The surface this nanobody covers on the isomerase HisA1 from Ruegeria sp. is built mostly from loops and the helices beside them. It carries several acidic side chains, interspersed with hydrophobic spots and exposed backbone.

Target sequence: MMIYPTMELLDGRCVTLDKGNLDAPMIWHVDPVETAKGFAEAGAEWMHLTDFNALQGDSSNQDLVEELIRTAGLPIQLGGGIRSREQAEFWIEKGVGRVVIGTMAAYDPAAVAELAKYYPDQVVLAVDVWQGQVMTEGWRKSGAWTPEAFVKAFGNAPFAGILVTDIDSDMSDLDAQLGLISGLAEQAHSPVIASGVVRSKDDISRLKYLPNISGALVGRALFNKTITLEEAMETAQPNPEPVAEFL

Starting nanobody: EVQLVESGGGLVQPGGSLTLSCAASGFTVSSNYLAWYRQAPGKKRELVAGIVQNGTTVYRDSVRGRFTISRDNAKNSVYLQMNSLRAEDTAVYYCVTYTQEGGLRFDYWGQGTLVTVSS

Predicted starting complex, target first:
Amino acid sequence: MMIYPTMELLDGRCVTLDKGNLDAPMIWHVDPVETAKGFAEAGAEWMHLTDFNALQGDSSNQDLVEELIRTAGLPIQLGGGIRSREQAEFWIEKGVGRVVIGTMAAYDPAAVAELAKYYPDQVVLAVDVWQGQVMTEGWRKSGAWTPEAFVKAFGNAPFAGILVTDIDSDMSDLDAQLGLISGLAEQAHSPVIASGVVRSKDDISRLKYLPNISGALVGRALFNKTITLEEAMETAQPNPEPVAEFL
Amino acid sequence: EVQLVESGGGLVQPGGSLTLSCAASGFTVSSNYLAWYRQAPGKKRELVAGIVQNGTTVYRDSVRGRFTISRDNAKNSVYLQMNSLRAEDTAVYYCVTYTQEGGLRFDYWGQGTLVTVSS
């Protein structure tokens, strides 16, 4: 299972949001560029980057995101405010490895399915869930979709991944969160990436045994130092061989 | 003791220029995130420009290309060069830094300097 060290930006700072609340971010006193270089140096194969200013239609972080793409030393999957084909193509041209698309996909599934066909392995579908509803517009509006109907609407579109975020992770039972992710993974035709469920390395251990879970985002737990990136990646490694341990 | 003291605000005509200064004490500007925020009457505080520890800058769209944030490590100071000023730039401008000590976040704001853009 792949670990995606995860960085979230607000006003040029690394942040963690509680339930998507932009008015009271948890701010981490770190250099974003040096932190991303540290992800590459630790041996991460990808990082995930969310631009919370861009989710609000604010391009304040654009130069910082471009600097991260140029200098981090690993491929980036980028989310935040990508609401048209033109915006997706802008970031692809800048050298981002993947674009993460949620709001546009909720409003125009056919356009996003087509985009995934034009850019194989470069489009990630975002499924942001709060209380059984797909959330849009930076987690501020409930959409018309259940998570299951949303994923089904894309059929066999060739996404690089389906990123499932539990927005209410701090208040949800972990078993319910894993049940949601497993349920979506059963109907998905693309690899599922779990977000909002890793608080410790025990959560990584539980995720790696779930079928069709290809990766997990680890953000808050890295910044609050609950787990190191090296520990997360070591814990996520496959067992050498399956062992039947029945009876 | 962390302190931030802004200066350089004033009255200016549209199309004019101002330079805001922020003198920092109690910490090193090169080791910290610093930013300029502004607040117009009846509006929320908003980011204008920020400079991260490695020197990378961020800008609000409405000021990109008109404003420049910079720092002088020898003077322990941060500047905002404001060019092509517009009426909508009228606000109180604050210098801001953030620290985290003992698991607690501390936001440090200067007292603000008023910029008025008016004919």

Every structure and every effect on binding described here comes from a computational model's assessment of the interface, with nothing measured. Each variant is made from the baseline, the best design so far. Residues are numbered sequentially along each chain, without an antibody numbering scheme.

## V52->K

Binder V52, in CDR2, only grazes target G12 and D31. What happens with lysine in its place?

The edit is computed to be strongly unfavorable, and the model finds no reliable pose. Although lysine could in principle pair with target D31, its long side chain probably does not fit here. V52 stays.

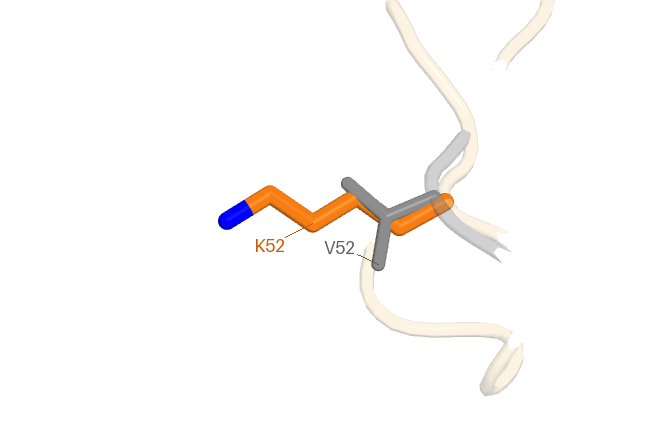
V52->K, with the old binder overlaid on the new pose, the old side chain gray and the new one orange; target residues, blue in close-ups, are too distant to be drawn here. Dashes in these pictures mark polar contacts in a single prediction; the text counts only contacts that most of the models share.

## Y98->D

In CDR3, binder Y98 lies against target R13 and I27, hydrogen-bonds to R13, and bonds through its backbone to target H29. How does aspartate compare?

Aspartate is computed to be highly unfavorable, so Y98 is kept. No convincing complex forms, which suggests that a possible charge pair with target R13 cannot replace the packing of the aromatic ring.

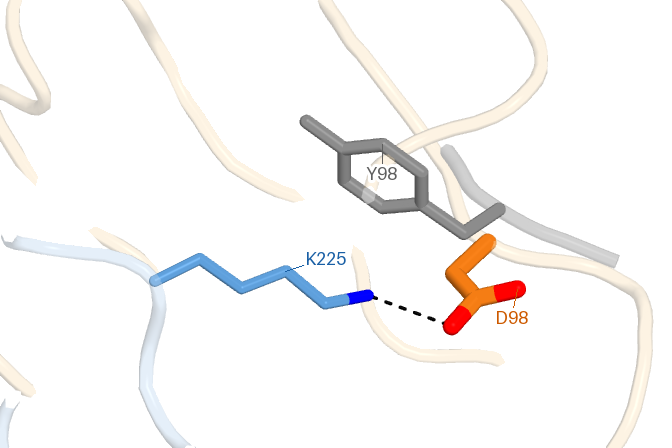
Y98->D, with the old binder overlaid on the new pose and target K225 drawn.

## V52->T

Threonine is nearly the same shape as valine. What does it do at binder position 52, where valine brushes target G12 and D31?

This variant is computed to be favorable and becomes the baseline. T52 hydrogen-bonds to target D31 and rests against P32. Nearby, binder Q53, N54 and T56 gain hydrogen bonds to the target's V30 backbone, D31 and E67, respectively. The hydroxyl likely supplies a polar partner without added bulk, helping CDR2 settle.

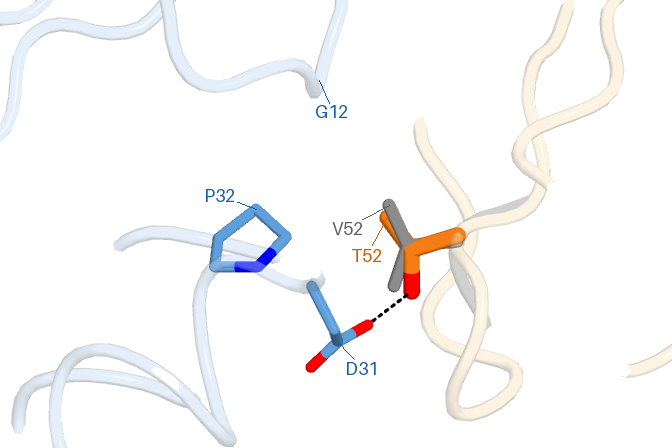
V52->T beside target G12, D31 and P32.

## T56->W

Binder T56, also in CDR2, touches L64 and E67 on a target helix and hydrogen-bonds to E67. What follows if it becomes tryptophan?

The result is computed to be very unfavorable, and the baseline stands. The model cannot place the binder with confidence, plausibly because the indole is too large for the space beside the helix.

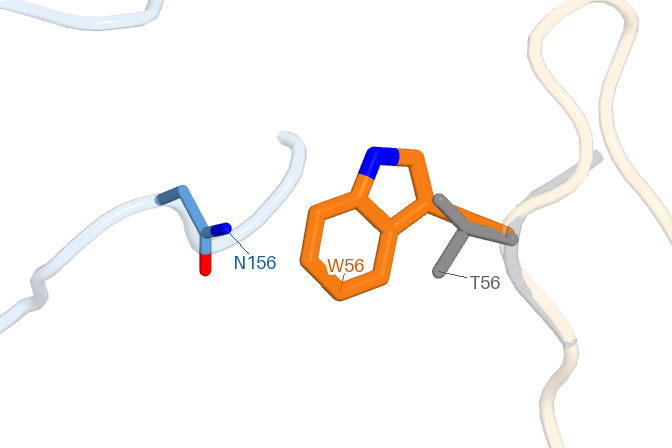
T56->W, with the old binder superposed on the new pose and target N156 shown.

## Q53->E

In CDR2, binder Q53 hydrogen-bonds to the backbone of target V30 and sits against D31. How does the similarly sized glutamate fare?

Glutamate is computed to be unfavorable by a wide margin and is dropped. No dependable pose emerges. The edit removes a hydrogen-bond donor and would put negative charge beside target D31, either of which could explain the loss.

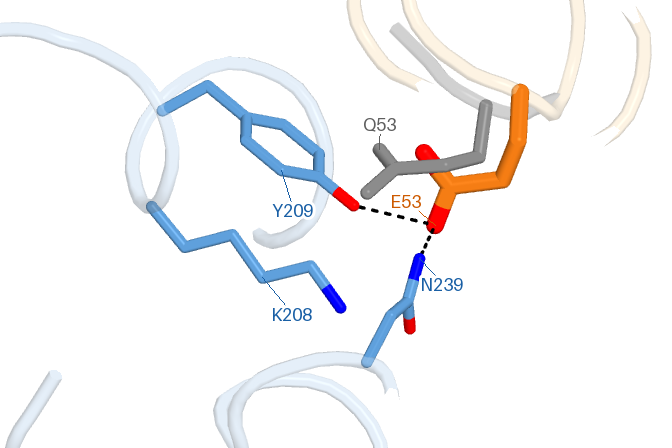
Q53->E, with the old binder overlaid on the new pose, alongside target K208, Y209 and N239.

## T56->G

Glycine removes the side chain with which binder T56 contacts target L64 and bonds to E67. What is the effect?

Removal is computed to be unfavorable, so the baseline keeps threonine. G56 hardly reaches target E67. Binder N32 loses its hold on target H29, and binder Y33 its packing against target G12, although contacts appear with target E34 and S60. Without a side chain here, the binder may seat differently.

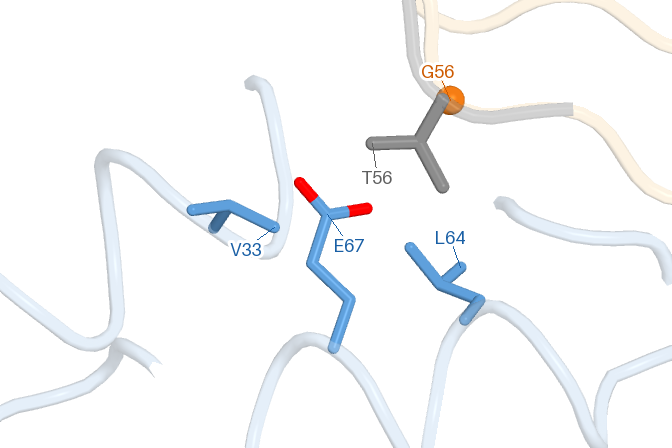
T56->G near target V33, L64 and E67.

## T56->S

Serine is threonine minus a methyl group. How does it compare with binder T56, which leans on target L64 and E67 and bonds to the latter?

Serine is computed to be favorable and is carried forward. S56 keeps the bond to target E67 but gives up the packing, and hydrogen bonds from binder N32 to target H29 and from binder D61 to the target S59 backbone disappear. These contacts do not explain the gain; a slimmer side chain may simply fit more easily.

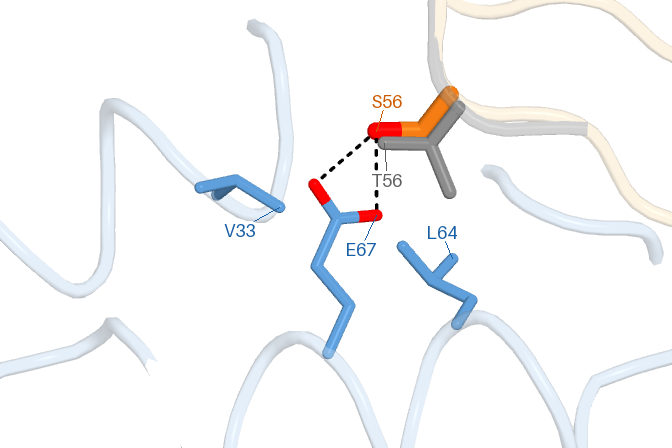
T56->S with target V33, L64 and E67.

## V58->Y

Binder V58, in CDR2, nestles against target G12 and L64. What does tyrosine do here?

It is computed to be sharply unfavorable, leaving V58 in place. The binder's position becomes uncertain, probably because a site suited to compact valine has no room for an aromatic ring.

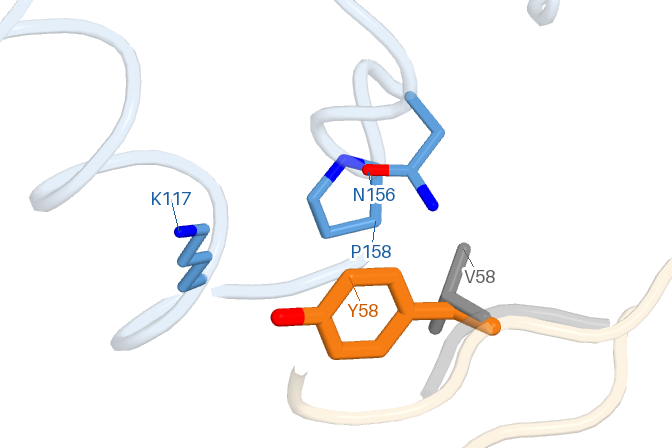
V58->Y, with the old binder superposed on the new pose and target K117, N156 and P158 drawn.

## N54->T

Binder N54, in CDR2, rests on target D31 and hydrogen-bonds to it through both backbone and side chain. What changes with threonine?

The swap is computed to be about neutral and is not adopted. T54 preserves those interactions and also touches target E34. Elsewhere, gains such as binder Q100 meeting target M26 may offset the lost bond between binder Y98 and target R13.

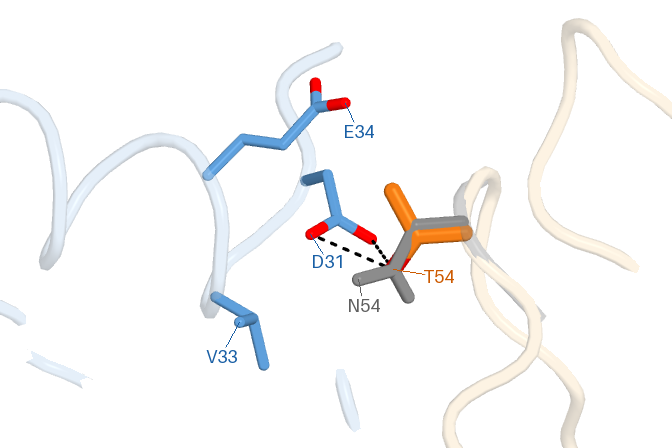
N54->T beside target D31, V33 and E34.

## N54->G

Binder N54 engages target D31 with side chain and backbone alike. What if only the backbone remains?

Computed to be favorable, the glycine variant becomes the baseline. G54 retains just the backbone hydrogen bond to target D31, so the contacts alone do not account for the improvement. Glycine may let the CDR2 turn adopt its shape with less strain than asparagine or threonine allows.

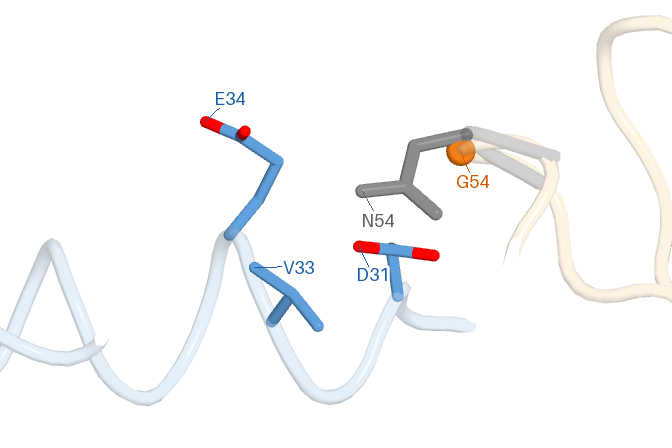
N54->G with target D31, V33 and E34.

## G103->E + L104->K + R105->T

In CDR3, binder G103 and L104 make no lasting contact with the target, while R105 lies against target I27. How do these edits fare together?

The combination is computed to be favorable, and all three are kept. E103 forms a salt bridge with target R220, hydrogen-bonds to N224, and packs against W28 and N224. Binder K104 only skims target M26, while binder T105 touches target I27 and bonds to its backbone. Binder S31, Q53 and Q100 also gain contacts along that target loop. The new interactions of E103 and T105 are plausible contributors, but this variant cannot separate the edits.

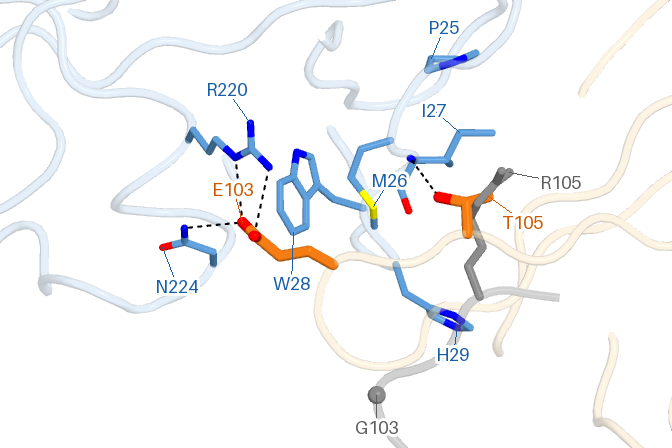
G103->E + R105->T among target P25, M26, I27, W28, H29, R220 and N224.

## V58->W + E103->G + K104->L

Binder V58 now contacts target G12, S60 and L64; binder E103 engages target W28, R220 and N224; and binder K104 grazes target M26. What comes of placing tryptophan at 58 while restoring the starting residues at 103 and 104?

Together the edits are computed to be strongly unfavorable, and none is retained. The model settles on no trustworthy pose. Crowding at 58 would agree with the tyrosine result, but removing the salt bridge at 103 may also matter, and no single edit can be blamed.

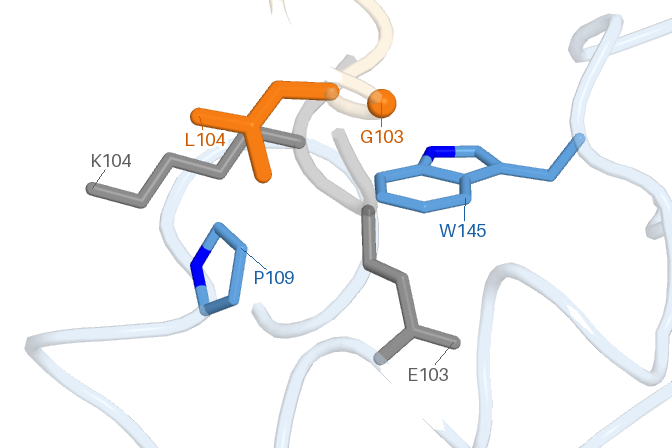
E103->G + K104->L, with the old binder overlaid on the new pose and target P109 and W145 shown.

## S56->A

Binder S56 hydrogen-bonds to target E67. How does alanine, which lacks the hydroxyl, compare?

Alanine is computed to be roughly equivalent, and serine stays. A56 lightly brushes target V33, L64 and E67, while binder Y37 gains a bond to target R13. The hydroxyl thus appears dispensable. Taken with threonine, glycine and tryptophan, this suggests that the position suits a side chain that is present but very small.

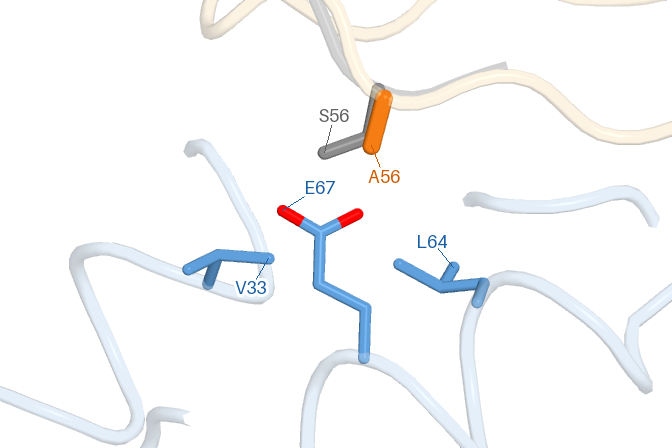
S56->A near target V33, L64 and E67.

## T105->I

Binder T105 sits against target I27 and hydrogen-bonds to its backbone. What does isoleucine bring?

The edit is computed to be unfavorable, so T105 remains. I105 packs against target M26 and I27 but makes no hydrogen bond, and target M26 trades its contact with binder Q100 for one with binder E103. The extra hydrophobic contact apparently does not repay the lost bond to the backbone.

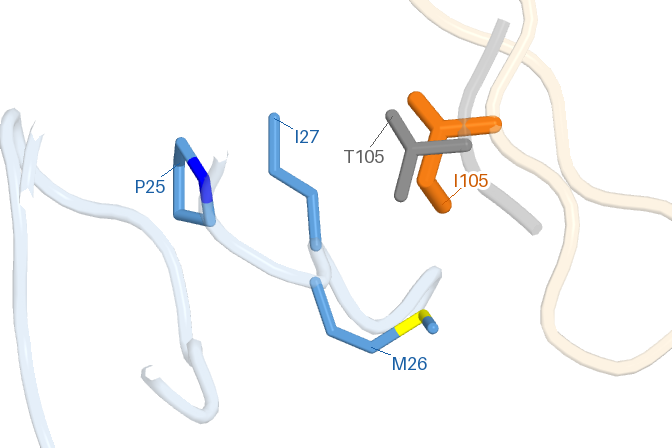
T105->I beside target P25, M26 and I27.

## What this target wants

The best design overall carries V52->T + N54->G + T56->S + G103->E + L104->K + R105->T. It is computed to be far more favorable than the start, with a confidently predicted interface.

Final sequence: EVQLVESGGGLVQPGGSLTLSCAASGFTVSSNYLAWYRQAPGKKRELVAGITQGGSTVYRDSVRGRFTISRDNAKNSVYLQMNSLRAEDTAVYYCVTYTQEGEKTFDYWGQGTLVTVSS

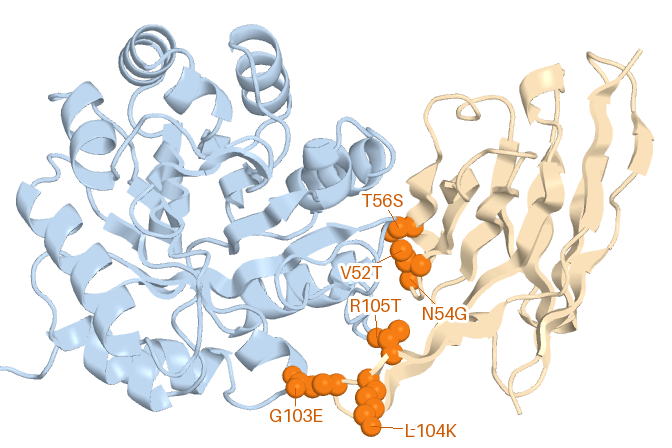
The final complex, with the target pale blue, the binder pale orange and side chains that differ from the start as orange spheres.

The predictions favor a compact CDR2 around target D31 and the helix bearing L64 and E67. On the binder, that means threonine's small hydrogen-bonding side chain at 52, neutral glutamine at 53, glycine at 54, serine or alanine at 56, and valine at 58.

In CDR3, they favor aromatic Y98 against target R13 and I27, and a threonine at 105 that bonds to the target backbone. Acidic E103, facing target R220, belongs to a favorable combination but is never tested alone. Binder Y33, Y37 and L47 around target D11, and binder R64 paired with target D63, also support the modelled interface, though no variant probes them.

The predictions argue against lysine at binder position 52, acidic residues at 53 or 98, large aromatics at 56 or 58, glycine at 56, and trading the hydroxyl at 105 for hydrophobic bulk.